# Substitutions in a minibinder against ribose-5-phosphate isomerase

The binder covered a patch of ribose-5-phosphate isomerase formed mainly by one helix and the loop after it. This surface was rich in acidic side chains, interspersed with lysines, threonines and aromatic rings.

Target sequence: MNKVNKIFLGSDHNGFELKEKIKTWLTDWECEFEDMGAYKLNPQDDYPDFIKPVAQAVSENPKESRGIVLGFSGQGEAVVANRYRGVRAAVFYGEPQGVSEVGQKRTDKPKNMIVLSREDDDANVLAIAAGFISDNQAKEALKLWLEAPFRGEERHERRIKKIDL

Starting binder, 76 residues: QEFDPREAGRYTSRLYRLALKVYREQRAAGGSDEDIEEAVIREVLETFGPENLAPALPYFIEQLLRFLRRLREERR

The predicted pose of the binder on its target:
Amino acid sequence: MNKVNKIFLGSDHNGFELKEKIKTWLTDWECEFEDMGAYKLNPQDDYPDFIKPVAQAVSENPKESRGIVLGFSGQGEAVVANRYRGVRAAVFYGEPQGVSEVGQKRTDKPKNMIVLSREDDDANVLAIAAGFISDNQAKEALKLWLEAPFRGEERHERRIKKIDL
Amino acid sequence: QEFDPREAGRYTSRLYRLALKVYREQRAAGGSDEDIEEAVIREVLETFGPENLAPALPYFIEQLLRFLRRLREERR
């Protein structure tokens, strides 16, 4: 598994059960993590209350920390997370069926969007759409995401430096 | 005694690692689901001390039981 120091988890009620399963997977993968809530299923809770602590923790050490945030679509969670300096949140709601080969040769291996978020964008938060994907999809995507390195190419580093104000 | 997210978070990964270790040992030894639950709870309390886990102890027990249930359900 990747050499990240700590993984921080957060979810609202829509992501609660998947977050609990992710703790099982992370334990099996021998990853260290901290669960920042929700800690019980509360249909009235509000996702920023749980995503902000995750984003703040990743913002304090963006190269060596990772966040996994979960909600219905993952979109609001990524919006919240991306308000924090140094945080780069990507959303996962299923691996898309590629129909375009822009930038791809016919003999090239198909690109994986989860892996690209790491390799090209050094994403340090993954927002998972619990309402749209199966447990197996989430587990496979998360394993790939945690294992994929940032490639560190000059063009990617240059572009990343332009993100924060 | 208010539930504190940061207090709970400090122990979660360590508790789960111990629980997984005990689960695998007991299952390899042929333990029943009930035997495994009892062994995990005992080892966690002996290792961390119930006084050191309070006031979050009920939360940790619930989380350990949920964790063990998921391990049984995800066996393939």

All structures and binding effects were computed, and none was measured. The starting design, which could not be placed reliably on the target, was the first incumbent, meaning the best design so far.

## 1. Arg10 to Glu, Glu74 to Ser

The predicted outcome of Arg10 to Glu in binder helix 1, with Glu74 to Ser in helix 3, was a loss of binding. Neither design had a dependable placement, so contacts could not explain the result.

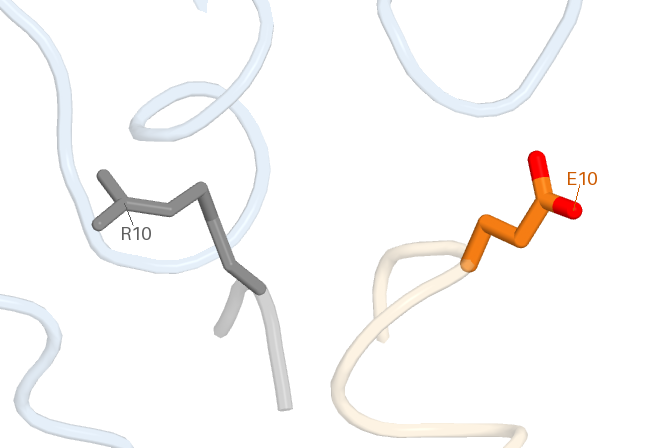
Arg10 to Glu, old binder overlaid on the new pose, with the old side chain gray, the new one orange, and no target residue (blue elsewhere) close enough to draw. Here and below, any dashes link polar atoms that lie close in one sampled model; the text follows the consensus of the predictions, so the two can differ.

## 2. Arg70 to Ile, Leu71 to Tyr

With Arg70 to Ile and Leu71 to Tyr, the modelled grip tightened greatly. The binder now had a defined position. In helix 3, Ile70 lay against target Glu20, Lys21 and Thr24, while Tyr71 rested on target Thr24 and hydrogen-bonded to Asp28. Isoleucine plausibly suited the nonpolar portions of those side chains, though neither substitution was isolated. This candidate became the incumbent.

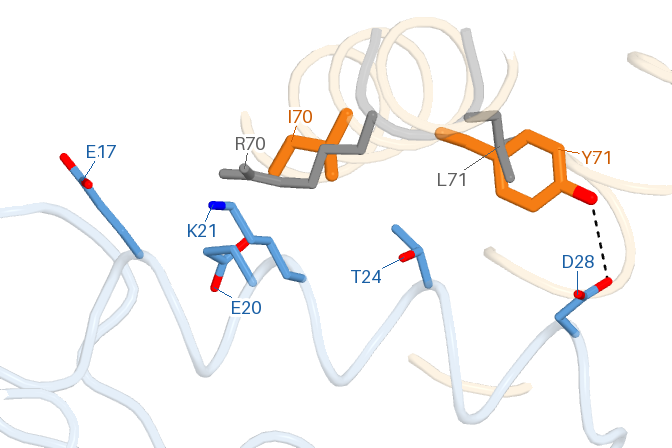
Arg70 to Ile and Leu71 to Tyr, with target Glu17, Glu20, Lys21, Thr24 and Asp28.

## 3. Ser13 to Leu, Tyr16 to Glu

As a result of Ser13 to Leu and Tyr16 to Glu, predicted affinity decreased sharply. In the incumbent's helix 1, Ser13 touched target Glu32 and Phe33, while Tyr16 lay against target Lys23, Thr27 and Phe33 and hydrogen-bonded to the lysine. The candidate had no reliable placement, perhaps from losing the ring or crowding position 13.

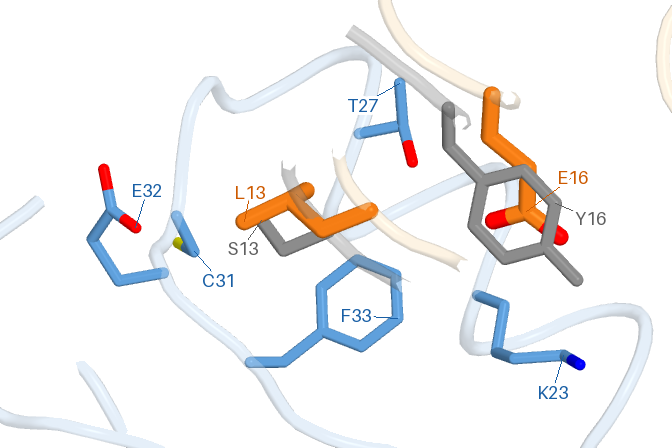
Ser13 to Leu and Tyr16 to Glu, with target Lys23, Thr27, Glu32 and Phe33.

## 4. Arg10 to Glu, Ser13 to Lys

The computed verdict on Arg10 to Glu with Ser13 to Lys was greatly reduced binding. The binder's position again became uncertain. Its Arg10 had touched target Glu34, which might repel a glutamate, and lysine may have been too long for serine's place beside target Glu32 and Phe33.

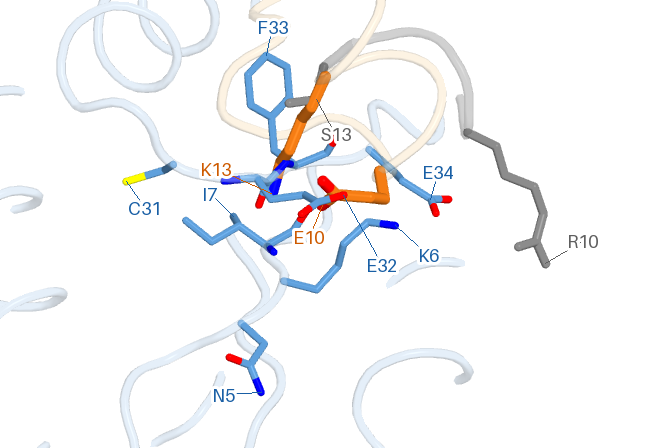
Arg10 to Glu and Ser13 to Lys, overlaid on the earlier pose, with target residues including Glu32, Phe33 and Glu34.

## 5. Thr12 to Tyr, Leu20 to Gln

According to the prediction, the candidate with Thr12 to Tyr and Leu20 to Gln bound worse than the incumbent. In helix 1, position 12 exchanged its contact with target Phe33 for one with Glu34. Gln20 kept leucine's contact with target Thr27 and added a hydrogen bond to Asp28, apparently too little to offset the pair's cost.

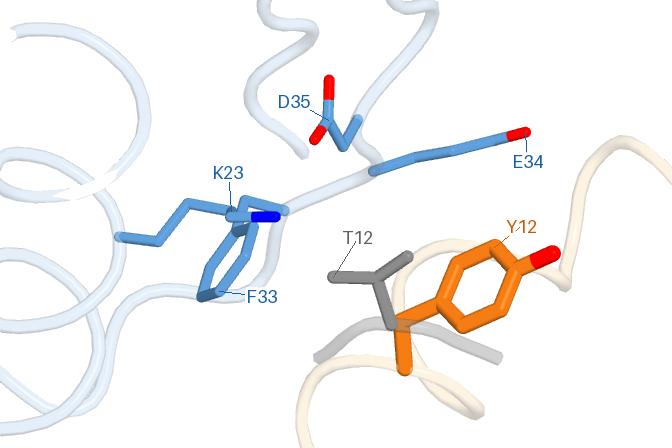
Thr12 to Tyr, with target Lys23, Phe33, Glu34 and Asp35.

## 6. Arg6 to Pro, Arg10 to Lys

The predicted outcome of Arg6 to Pro and Arg10 to Lys was no real change in binding. In helix 1, Pro6 gave up arginine's contact with target Met36, and Lys10 only grazed target Glu34. Those arginine contacts seemed to contribute little at this stage, and the incumbent stayed.

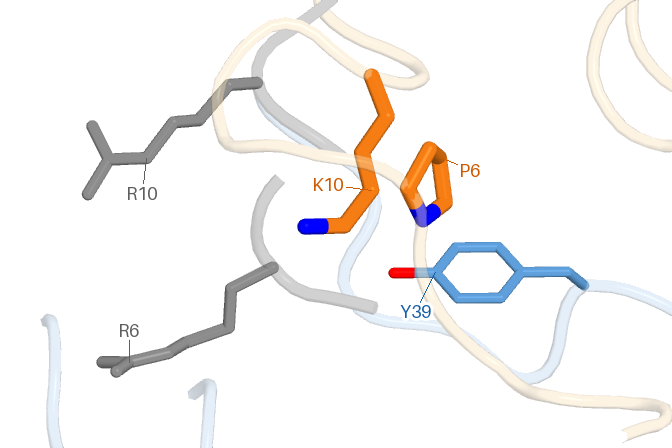
Arg6 to Pro and Arg10 to Lys, old binder overlaid on the new pose, with target Tyr39.

## 7. Pro5 to Phe, Ile70 to Val

With Pro5 to Phe and Ile70 to Val, the modelled grip neither tightened nor loosened appreciably. Binder position 5 kept its packing and backbone hydrogen bond with target Tyr39. Valine, also branched and nonpolar, reached the same target residues as isoleucine, which may explain the tolerance. Binder Arg66 lost its salt bridge to target Glu20. Neither substitution was kept.

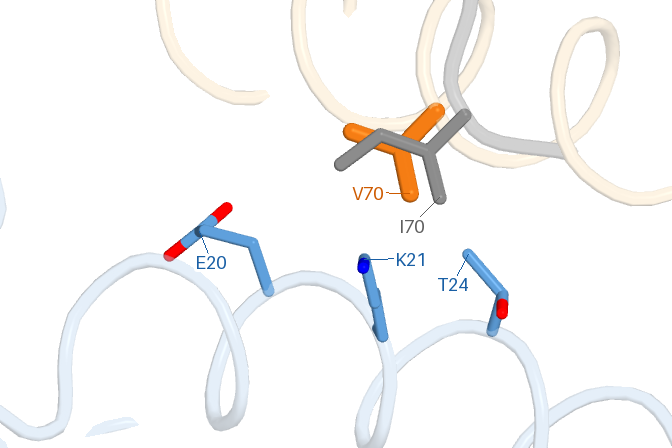
Ile70 to Val, with target Glu20, Lys21 and Thr24.

## 8. Arg10 to Lys, Leu57 to Ile

After Arg10 to Lys and Leu57 to Ile, predicted affinity held. Binder Lys10 again brushed target Glu34, and position 57 in helix 3 made no lasting target contact in either form. Binder Gln63 gained a hydrogen bond to the target Tyr39 backbone and Tyr71 settled against target Asp28, while Arg66 lost its bridge to target Glu20. The incumbent remained.

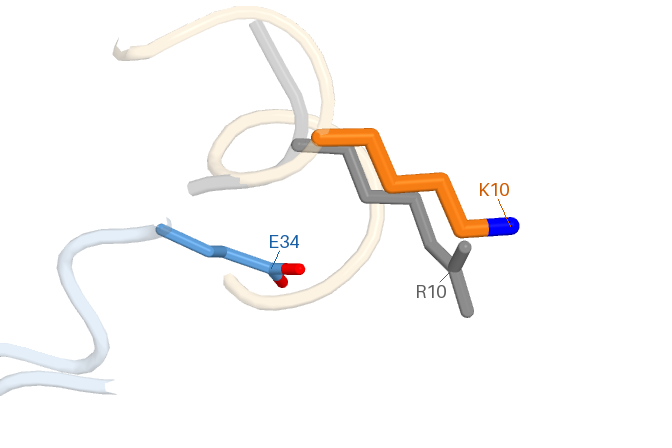
Arg10 to Lys, with target Glu34.

## 9. Tyr71 to Lys

The computed verdict on Tyr71 to Lys was greatly improved binding. Lysine traded the ring's contact with target Thr24 and its hydrogen bond to Asp28 for a salt bridge with that aspartate, suggesting that a positive charge suited this spot better.

Elsewhere, binder Gly9 gained a backbone-to-backbone hydrogen bond with target Asp35, Arg10 a salt bridge with target Glu34, and Gln63 a hydrogen bond to target Glu20. Hydrogen bonds from binder Tyr16 to target Lys23 and binder Glu74 to target Thr24 disappeared, as did the contact of binder Phe67 with target Thr27. This candidate became the incumbent.

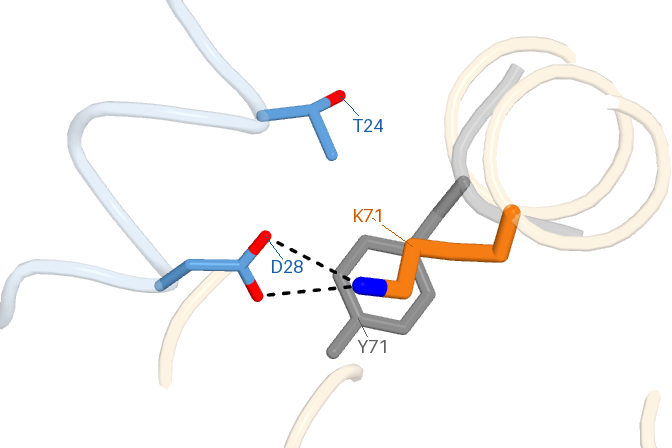
Tyr71 to Lys, with target Thr24 and Asp28.

## 10. Leu20 to Thr, Ile70 to Gly

According to the prediction, the candidate with Leu20 to Thr and Ile70 to Gly bound far worse than the incumbent. No dependable arrangement emerged. Leu20 had covered target Thr27, and Ile70 target Lys21 and Thr24. Both substitutions removed nonpolar surface, and glycine may also have destabilized helix 3.

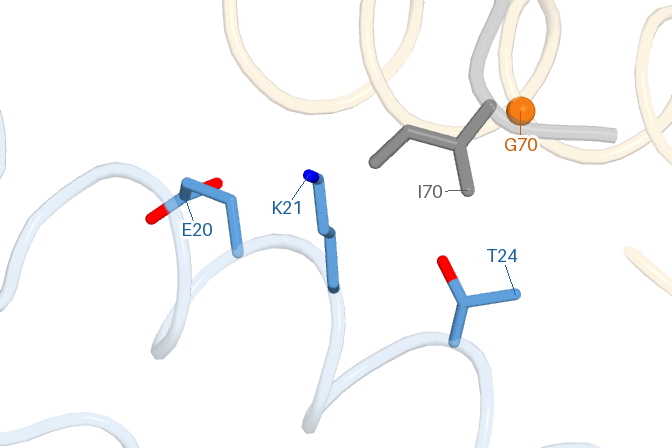
Ile70 to Gly, with target Glu20, Lys21 and Thr24.

## 11. Gln63 to Arg

The predicted outcome of Gln63 to Arg, in helix 3, was a loss of binding. Glutamine had hydrogen-bonded to target Glu20 and Lys23. Arginine formed a salt bridge with Glu20 and a hydrogen bond to the target Tyr39 backbone, but brought positive charge near Lys23. Binder Arg66 shifted its bridge from target Glu20 to Glu17, and binder Gly9 lost its bond to target Asp35. A neutral amide seemed better suited to these mixed charges.

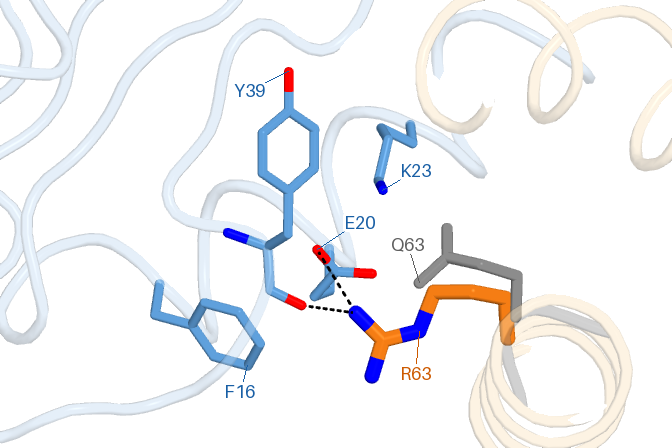
Gln63 to Arg, with target Phe16, Glu20, Lys23 and Tyr39.

## 12. Gly9 to Ser, Arg66 to Asn

With Gly9 to Ser and Arg66 to Asn, the modelled grip tightened. In helix 1, glycine had offered only its backbone bond to target Asp35. Serine nestled against Asp35 and Tyr39, hydrogen-bonding to the aspartate's backbone and to the tyrosine.

In helix 3, Asn66 scarcely reached target Glu20, giving up arginine's salt bridge, and Gln63 lost its bond to that glutamate. Binder Arg69 gained a bridge to target Glu17, although binder Glu73 also neared that acid. Serine's contacts may have driven the gain, but its effect was not isolated. This candidate became the incumbent.

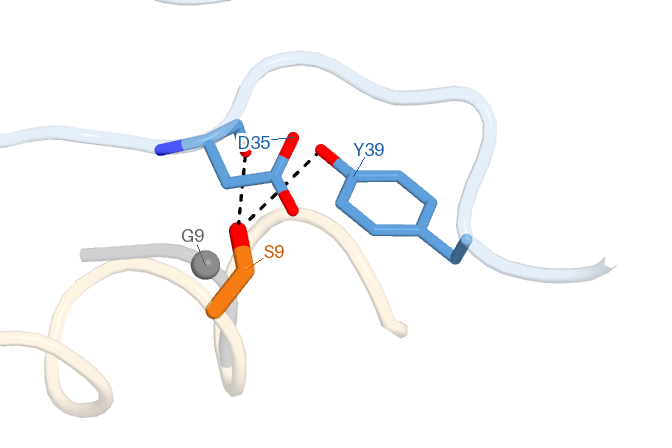
Gly9 to Ser, with target Asp35 and Tyr39.

## 13. Gln63 to Arg, Phe67 to Glu

As a result of Gln63 to Arg and Phe67 to Glu, predicted affinity decreased steeply. The binder could no longer be positioned with confidence. Its Gln63 had bonded to target Lys23, and its Phe67 had leaned on target Thr24. Losing that bond, or replacing a ring with a carboxylate near an acidic helix, could each have contributed.

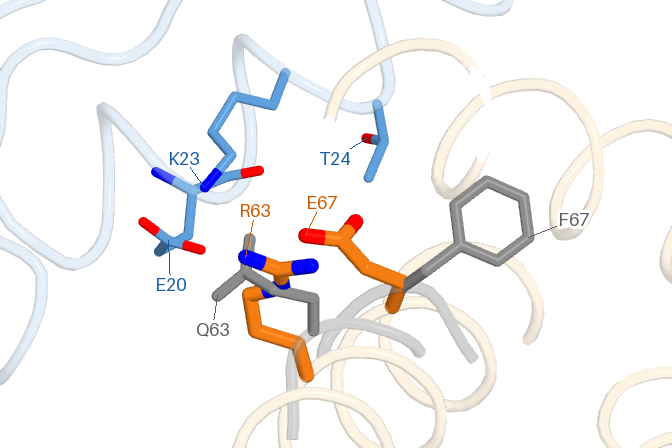
Gln63 to Arg and Phe67 to Glu, overlaid on the earlier pose, with target Glu20, Lys23 and Thr24.

## 14. Gln63 to Arg, Glu74 to Leu

The computed verdict on Gln63 to Arg with Glu74 to Leu was greatly reduced binding. Leu74 removed a negative charge near target Asp28 but found no lasting contact. Arg63 bridged to target Glu20 while replacing the hydrogen bond to target Lys23 with a close approach of like charges. Binder Ser9 also lost its bond to target Tyr39.

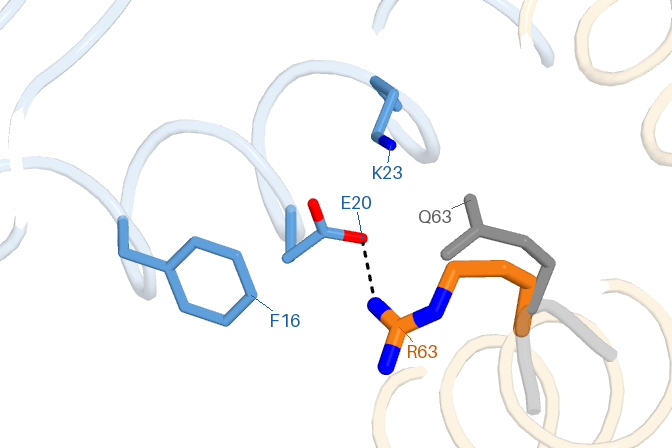
Gln63 to Arg, with target Phe16, Glu20 and Lys23.

## 15. Phe3 to Glu, Gln63 to Arg

According to the prediction, the candidate with Phe3 to Glu and Gln63 to Arg bound far worse than the incumbent. Position 3, in a binder loop, had no persistent target contact before or after. Arg63 again paired with target Glu20, this time without evident repulsion from Lys23, so the lost hydrogen bond to that lysine seemed the more consistent explanation. Binder Ser9 left target Tyr39 and bonded to Glu34, against which binder Arg10 no longer packed.

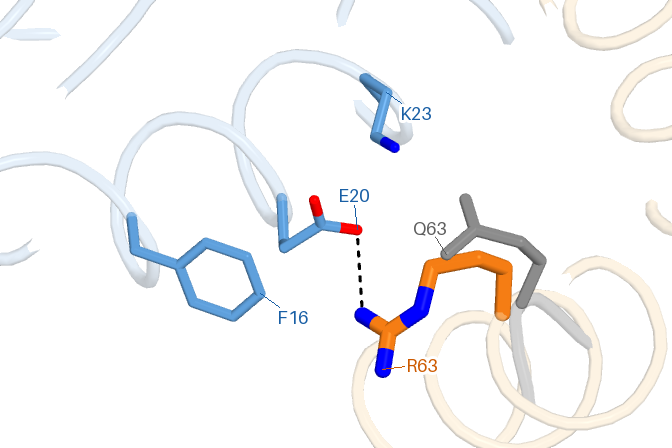
Gln63 to Arg, beside target Phe16, Glu20 and Lys23.

## The final design and what the target wants

Candidate 12 was the best overall and was predicted to bind far better than the start. It carried Gly9 to Ser, Arg66 to Asn, Arg70 to Ile and Leu71 to Lys.

Final sequence: QEFDPREASRYTSRLYRLALKVYREQRAAGGSDEDIEEAVIREVLETFGPENLAPALPYFIEQLLNFLRIKREERR

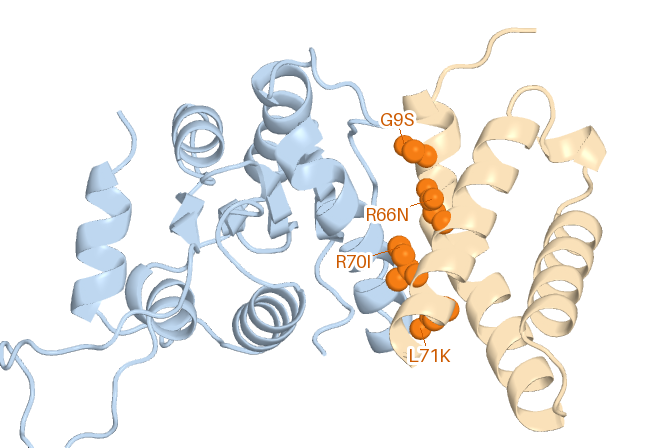
The final complex, target pale blue and binder pale orange, with side chains that differ from the start as orange spheres.

On binder helix 3, the predictions favored lysine at 71 opposite target Asp28 and neutral glutamine at 63 beside target Lys23, the choices supported by single substitutions. They also favored a branched nonpolar residue at 70, isoleucine or valine, against target Glu20, Lys21 and Thr24.

The remaining evidence came from paired substitutions. On helix 1, the predictions favored serine at 9 against target Asp35 and Tyr39, a basic residue at 10 near target Glu34, and small side chains at 12 and 13 beside target Phe33. They also favored keeping binder Tyr16, Leu20 and Phe67 as aromatic or nonpolar cover for the target helix.

They disfavored candidates with glutamate at binder positions 10, 16 or 67, bulk at 12 or 13, glycine at 70, or arginine at 63. Even on this acidic surface, a new salt bridge did not ensure better predicted binding when it displaced existing hydrogen bonds.